# A nanobody against a clostridial ubiquitin-like domain

Our target is the ubiquitin-like domain-containing protein from Clostridia: METIIVELFVPATSSTFDFQLPSTGRVCDIVNEIIRILEATQQNLQFDKELPVLCDLEHGRSLNPAAFIAQTGIHDGSRLMLI

Our starting nanobody, numbered sequentially rather than by an antibody scheme, is: EVQLVESGGGLVQPGGSLRLSCAASDYTFRTNTMGWYRQAPGKGREFVAAITPGGSTEYADSVKGRFTISRDNSKNTVYLQMNSLRAEDTAVYYCAAKRDSPIALVYWGQGTQVTVSS

Predicted starting complex, target first:
């Protein structure tokens, strides 16, 4: 499976979104692109100077921004949060 | 807001055919990749087929040769022609829209039930 689809809760918007994500690449790069997409699609949304943290709600842990996505255990249908 | 509305589902015997339609509410969605996914009871969502704005198509191996995806940009509609249906094709079929990108927001329709039963 080359890509996965995850549920992403974004508290700043009080909304949950479905995102297609790649199965490769670093968490930080994926988060940066998620932010670009959200800022382009959601009115009046701007993330602060700090990179938001991507959290795995199933396992109750934050993901290491430097890790590769393949190392994180994130799978199709994972429930995530961006804070 | 994007809305996707599927139609054309129903009950069909094995070996039969159905044609699903998905109409998008926003005319600008002609520039999106459109696709079909399906979900059988108790199973995860499975990719079925996709078509790019330029007309390039991709199919899951399980449906190649039996299903054909197409789009009519003048009607803002994508179709899935399903031939030679089998019991394993029974599922709720969802239309999906996304930008053609490795990371993309995915917009879903409400789903239409396809049941293949003798």
């Amino acid at each position: 499976m080359e890509t996965i689809i995850v549920e992403l809760f974004v508290p700043a918007t009080s909304s949950t979104f479905d995102f297609q994500l790649p199965s490769t690449g670093r968490v930080c790069d994926i988060v940066n692109e998620i932010i670009r997409i959200l800022e382009a699609t959601q009115q009046n949304l701007q993330f602060d100077k700090e990179l938001p943290v991507l959290c795995d709600l199933e396992h109750g842990r934050s993901l290491n921004p430097a890790a590769f996505i393949a190392q994180t255990g994130i799978h199709d249908g994972s429930r995530l949060m961006l804070i | 807001e994007v809305q996707l509305v599927e139609s054309g589902g129903g009950l069909v015997q094995p070996g039969g055919s159905l044609r699903l339609s998905c109409a998008a509410s926003d005319y600008t969605f002609r520039t999106n990749t459109m696709g079909w996914y399906r979900q059988a009871p108790g199973k995860g969502r499975e990719f079925v087929a996709a078509i790019t704005p330029g007309g390039s198509t991709e199919y899951a191996d399980s449906v190649k040769g039996r299903f054909t995806i197409s789009r009519d940009n003048s009607k803002n509609t994508v179709y899935l022609q399903m031939n030679s249906l089998r019991a394993e094709d029974t599922a709720v079929y969802y239309c999906a829209a996304k930008r053609d990108s490795p990371i993309a927001l995915v917009y879903w329709g409400q789903g239409t039930q396809v049941t293949v039963s003798s």

Every structure and binding effect I describe comes from computation rather than measurement.

## CDR3 along the target's strand

We begin by changing the binder's Lys98 to Thr and Ala104 to Ser. If I had to sum up the prediction in a word, it'd be better. Both positions lie in the CDR3 loop and keep their contacts: 98 rests against target Gln20, and 104 shares a backbone hydrogen bond with it. The contacts don't explain the gain. This becomes the parent sequence, the one we build on.

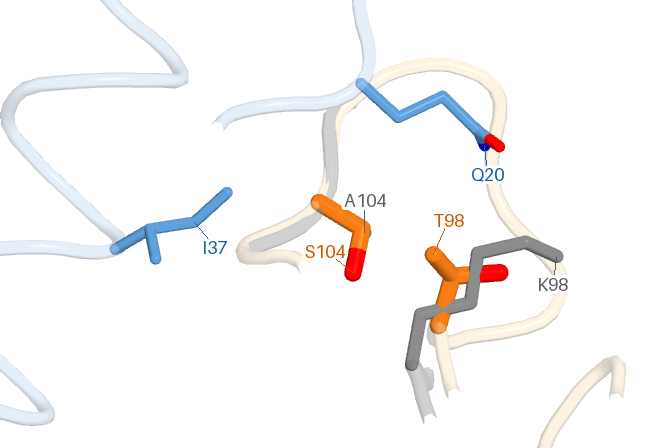
Lys98 to Thr and Ala104 to Ser, with old side chains gray, new ones orange, and target Gln20 and Ile37 blue. The close-ups each come from a single predicted structure, whose polar contacts are dashed; only those that persist from model to model count as bonds in the text.

Next come Ile103 to Met and Val106 to Tyr. For predicted binding, they are very harmful. In the parent sequence, Ile103 nestles against target Pro22, Ile30 and Glu33, while Val106 touches target Ile5, Asp18, Phe19 and Gln20 and pairs its backbone with that aspartate's. The variant cannot be placed reliably, perhaps because tyrosine crowds this pairing.

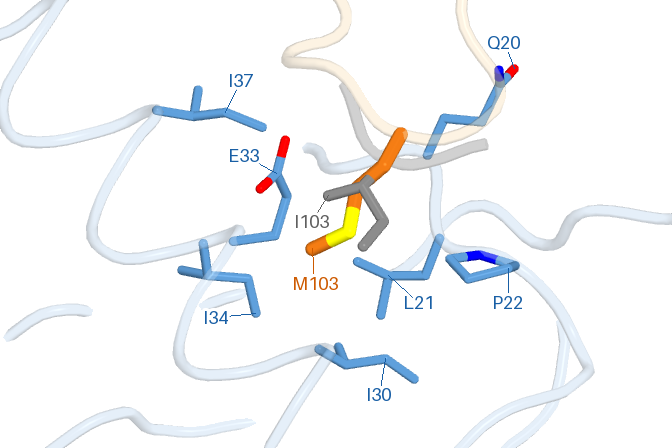
Ile103 to Met, near target Pro22, Ile30 and Glu33.

The design with Pro102 to Glu and Ser104 to Lys is predicted to bind worse. Position 102 trades contact with target Pro22 for a backbone hydrogen bond to target Gln20, while the binder's Ser101 loses its own. Lys104 leans on that glutamine too, and framework Arg45 gains a salt bridge to target Asp18, but the additions apparently don't compensate.

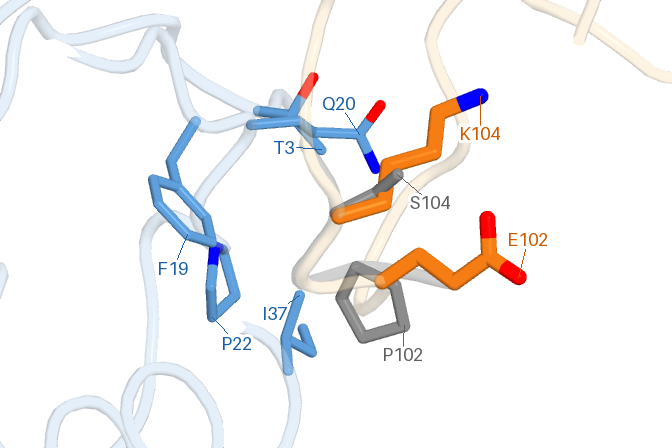
Pro102 to Glu and Ser104 to Lys, near target Gln20 and Pro22.

What about Ile103 to Val with Ser104 to Val? In brief, the prediction is much worse. No convincing complex forms. Valine shortens the side chain reaching toward target Ile30 and adds branching beside the backbone bond to target Gln20; either could matter.

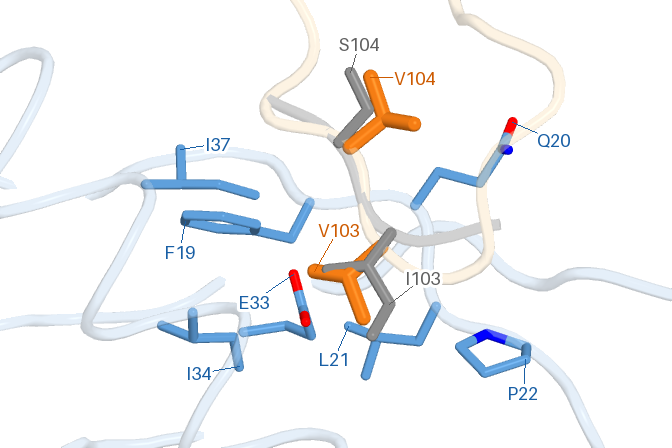
Ile103 to Val and Ser104 to Val, near target Gln20, Pro22 and Glu33.

## Around target Phe19 and Ile37

Now take Ser101 to Trp and Leu105 to Ser. They do great harm to modelled binding, and the binder's placement becomes uncertain. Leu105 had covered target Phe17, Phe19, Ile37 and Thr41, a largely hydrophobic patch between strand and helix. A small polar serine probably suits it poorly, though the bulky tryptophan may contribute.

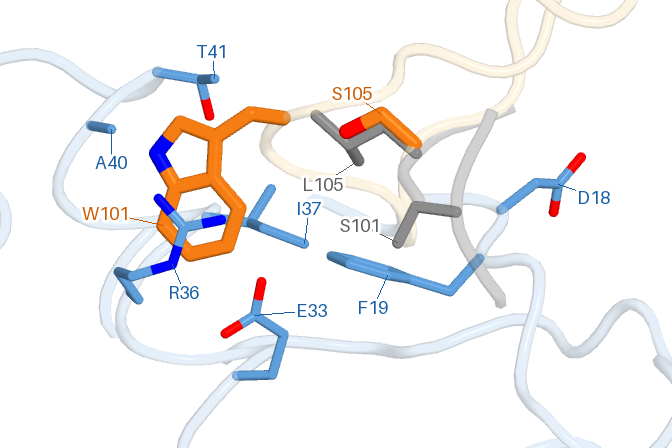
Ser101 to Trp and Leu105 to Ser, overlaid on the parent's pose near target Phe19, Ile37 and Thr41.

The variant combining Ser101 to Gly, Ser104 to Asn and Val106 to Ile is expected to bind far worse. Ile106 keeps valine's contacts, and Asn104 adds a hydrogen bond to target Gln20, but Gly101 loses the backbone bond to that residue. Glycine's flexibility may loosen the loop.

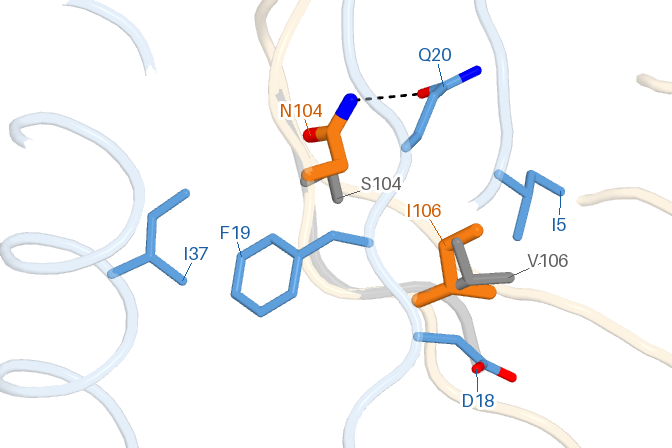
Ser104 to Asn and Val106 to Ile, near target Ile5, Asp18 and Gln20.

For Ser104 to Ala with Leu105 to Pro, the one-word forecast is worse. The backbone bond at 104 survives. Proline still meets target Phe19 and Ile37 but loses target Phe17 and Thr41, so its compact ring may cover too little of the patch.

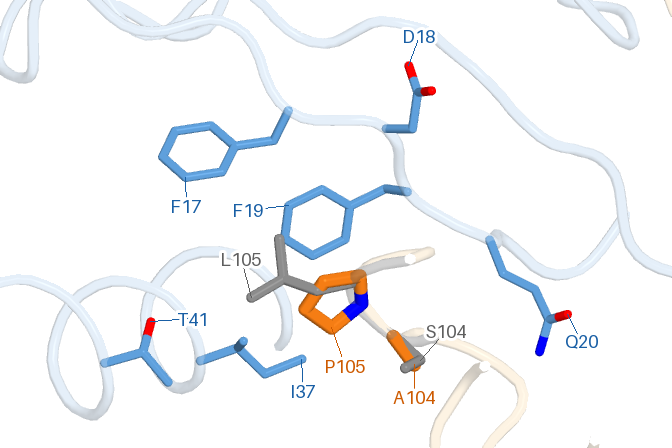
Ser104 to Ala and Leu105 to Pro, near target Phe17, Phe19 and Thr41.

Then we have Arg99 to Leu, Ser104 to Asp and Leu105 to Phe. For computed binding, the combination is severely damaging. Phenylalanine might be too large for leucine's place against target Phe19 and Ile37, but without a trustworthy structure I can't separate that from the changes in charge.

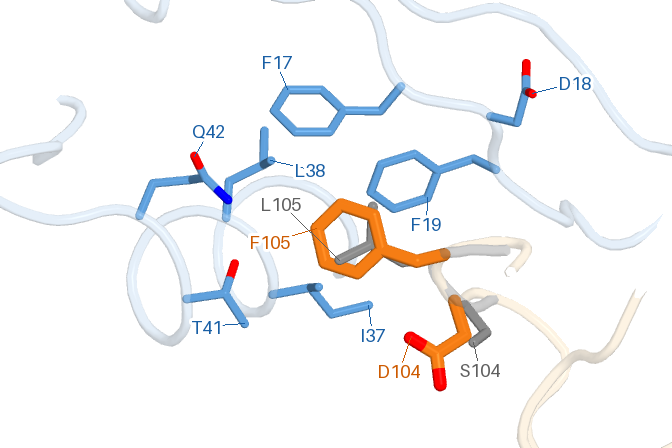
Ser104 to Asp and Leu105 to Phe, near target Phe19 and Ile37.

With Ser104 to Gly and Val106 to Leu, the nanobody is predicted to bind less well. Both backbone bonds persist, and the binder's Arg99 gains a salt bridge to target Glu33 and contact with target Ile37. However, Leu106 loses target Phe19 and Gln20, suggesting that valine's shape fits this strand better.

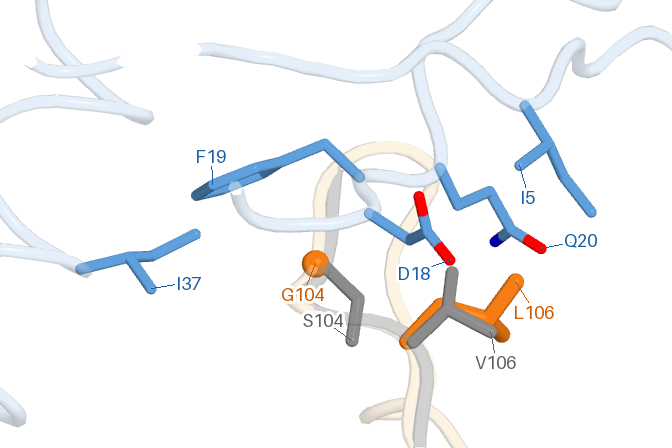
Ser104 to Gly and Val106 to Leu, near target Asp18, Phe19 and Gln20.

Consider Thr98 to Leu with Ser104 to Val. My summary of the prediction: far worse. Two small polar residues beside target Gln20 turn hydrophobic, and no dependable arrangement emerges. Valine at 104 has again accompanied a large loss, though never alone.

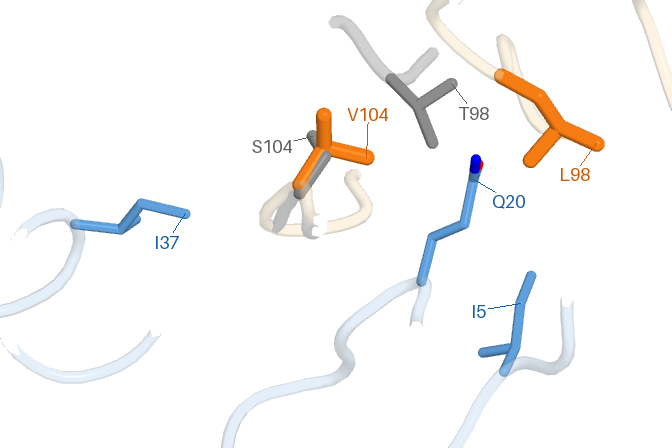
Thr98 to Leu and Ser104 to Val, near target Ile5 and Gln20.

Next are Arg99 to Phe and Leu105 to Ile. For predicted binding, these substitutions are beneficial. Arg99 only grazed target Gln20, whereas Phe99 lies against target Ile37. Ile105 holds target Phe19, Ile37 and Thr41 while giving up target Phe17. Covering the helix's hydrophobic surface with a ring plausibly helps, and both substitutions enter the parent sequence.

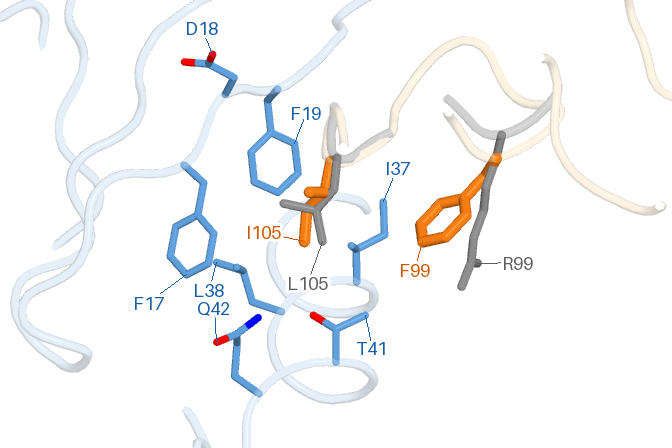
Arg99 to Phe and Leu105 to Ile, near target Phe19, Ile37 and Thr41.

## The loop tip and target Pro22

The design with Pro102 to Met, Ile103 to Phe and Ser104 to Tyr binds far worse in the prediction. The original residues touched target Pro22, the helix and target Gln20, respectively; their replacements yield no credible complex. Enlarging three neighbours at once may overfill the site.

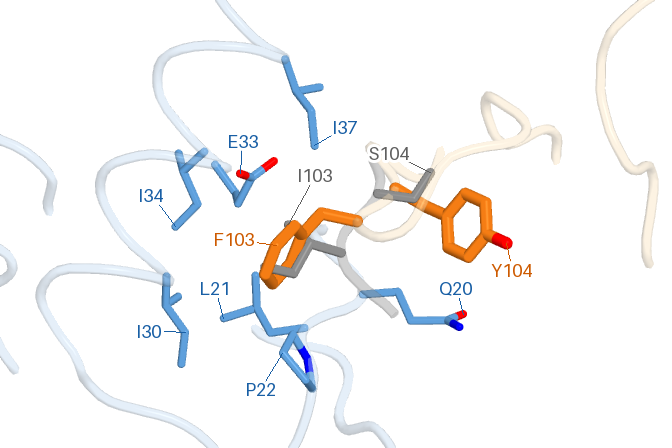
Ile103 to Phe and Ser104 to Tyr, near target Gln20, Pro22 and Ile30.

How about Thr98 to Gln and Pro102 to His? In a word, the computed result is worse. Gln98 gains a hydrogen bond to target Gln20, but His102 touches target Met1 instead of target Pro22. Both designs that swap this proline contact for another lose ground, so its fit or rigidity may matter.

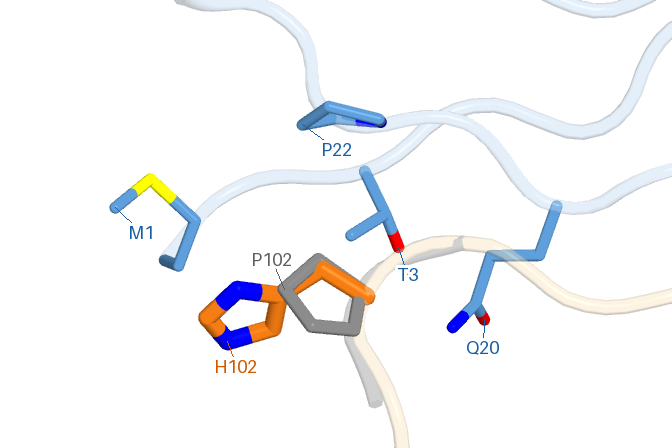
Pro102 to His, near target Met1 and Pro22.

Now we change Asn32 to Tyr in CDR1, Thr57 to Ile in CDR2, and Ile103 to Phe. Modelled binding benefits. Phe103 keeps target Pro22, Ile30 and Glu33 and exchanges target Ile37 for Leu21, while the binder's Ile105 picks up target Phe17. Positions 32 and 57 make no consistent contact before or after. The ring's fit between strand and helix is therefore a tempting explanation, but it isn't isolated. All three substitutions join the parent sequence.

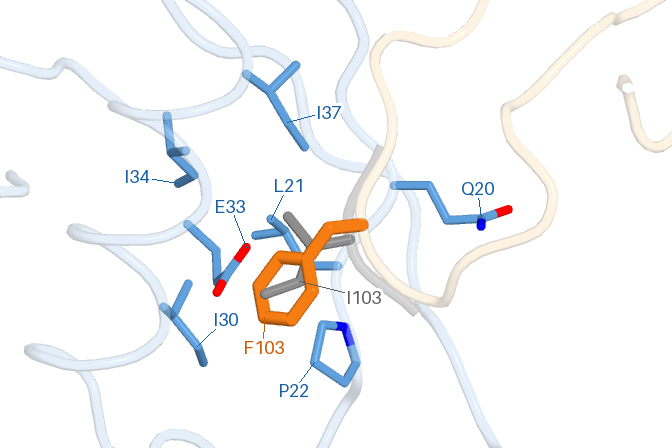
Ile103 to Phe, near target Leu21, Pro22, Ile30 and Glu33.

## The flanks and middle of CDR3

The Thr98 to Ala, Tyr107 to Leu variant is expected to bind far worse. Position 98 still only brushes target Gln20, position 107 loses a faint touch on target Thr41, and the binder's Val106 loses target Phe19. These flanking residues may support the loop's shape.

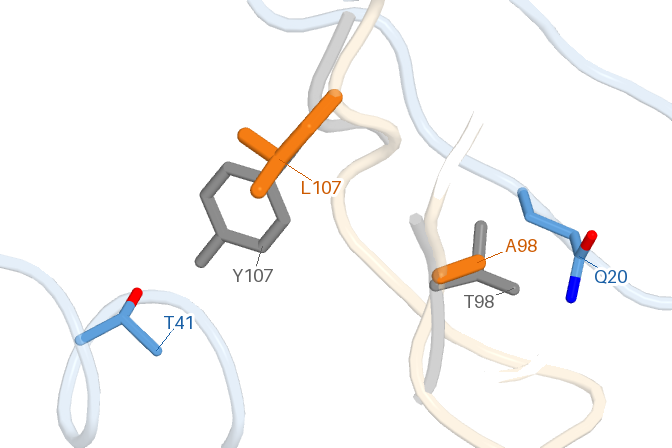
Thr98 to Ala and Tyr107 to Leu, near target Gln20 and Thr41.

Take Phe99 to Pro, Phe103 to Ile and Ile105 to Leu. Put briefly, the forecast is much worse. Leu105 keeps the same partners, but position 99 loses target Ile37, position 103 loses target Leu21, and the binder's Pro102 slips off target Pro22. Reduced hydrophobic coverage is a likely reason.

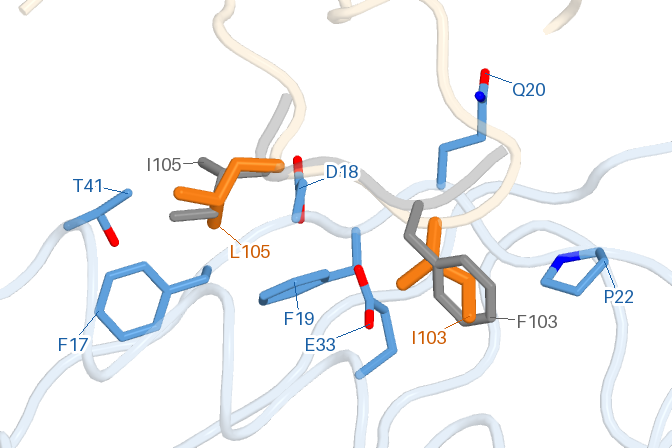
Phe103 to Ile and Ile105 to Leu, near target Phe19, Pro22 and Glu33.

Then come Phe99 to Ile and Tyr107 to Ser. For predicted binding, they are very costly. Contact with target Ile37 at 99 disappears, as does the light touch on target Thr41 at 107. Hydrophobicity alone may not suffice at 99 without the ring's reach, although losing Tyr107 could also be responsible.

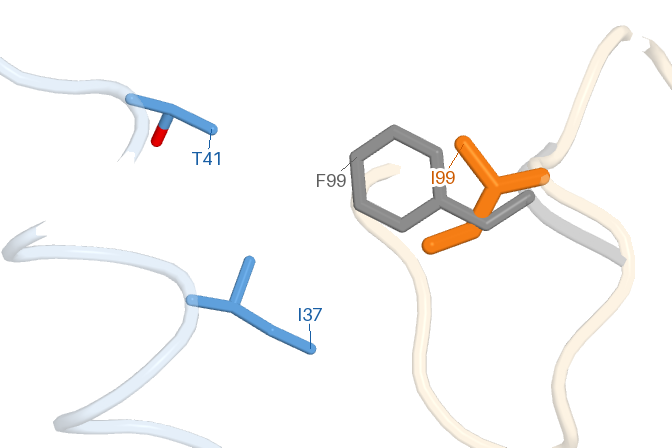
Phe99 to Ile, near target Ile37 and Thr41.

The design with Phe103 to Leu and Val106 to Tyr is computed to bind far worse. It removes the ring beside target Leu21 and adds bulk beside target Asp18. As with the earlier Tyr106 design, no reliable binding mode appears, consistent with crowding at the strand.

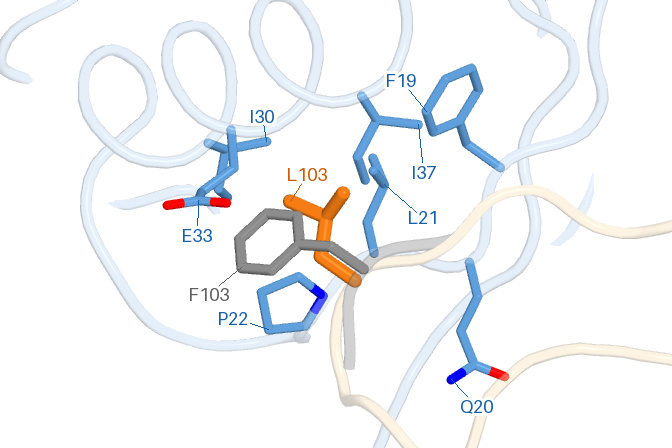
Phe103 to Leu, near target Leu21, Pro22 and Ile30.

For Ser101 to Arg with Ile105 to Leu, I'd sum up the prediction as far worse. Arg101 retains the backbone bond to target Gln20, and Leu105 meets the same residues as isoleucine. The contacts leave this loss unexplained.

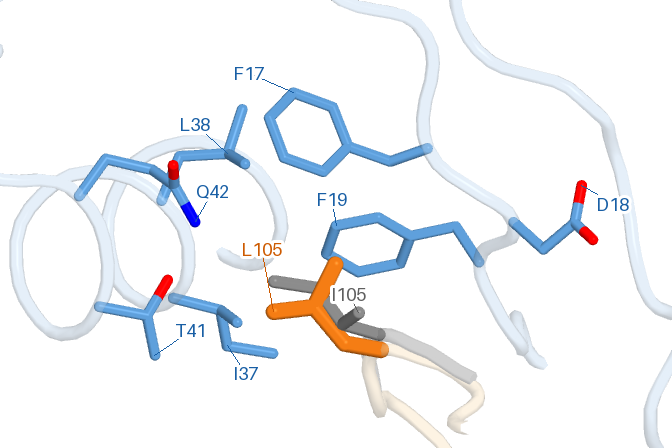
Ile105 to Leu, near target Phe17, Phe19, Ile37 and Thr41.

## The whole interface

Our best design carries Asn32 to Tyr, Thr57 to Ile, Lys98 to Thr, Arg99 to Phe, Ile103 to Phe, Ala104 to Ser and Leu105 to Ile. It has a confidently modelled interface and is predicted to bind far better than the starting nanobody.

Its sequence is: EVQLVESGGGLVQPGGSLRLSCAASDYTFRTYTMGWYRQAPGKGREFVAAITPGGSIEYADSVKGRFTISRDNSKNTVYLQMNSLRAEDTAVYYCAATFDSPFSIVYWGQGTQVTVSS

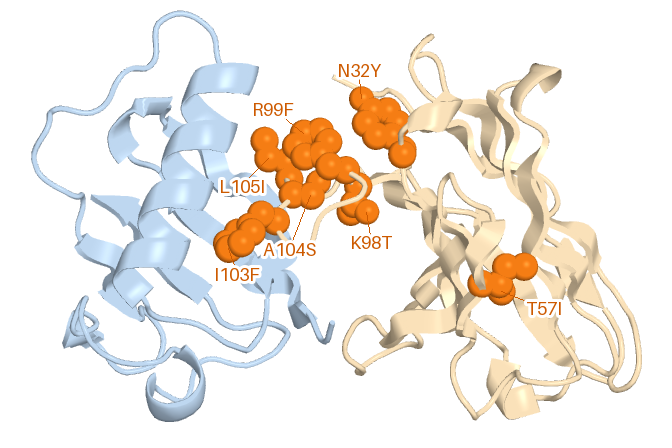
The final complex, with the target pale blue, the binder pale orange and the substituted side chains as orange spheres.

So what does this target want? The predictions favor a CDR3 that pairs with its strand, through backbone bonds from Ser101 and Ser104 to target Gln20 and from Val106 to target Asp18. The framework assists: Tyr37 and Trp108 meet target Ile5, while target Asp18 takes a hydrogen bond from Trp108 and a salt bridge from Arg45.

They also favor well-fitted hydrophobic side chains: Phe99 on target Ile37, Pro102 against target Met1 and Pro22, Phe103 between target Leu21 and the helix, and Ile105 over the patch around target Phe19.

They argue for keeping serine at 101 and 104, threonine at 98 and tyrosine at 107, and for avoiding serine or proline at 105 and anything larger than valine at 106. Since substitutions always came in groups, each preference is an inference. And in these predictions, an extra hydrogen bond or salt bridge is no bargain when the loop gives up existing contacts in the same design.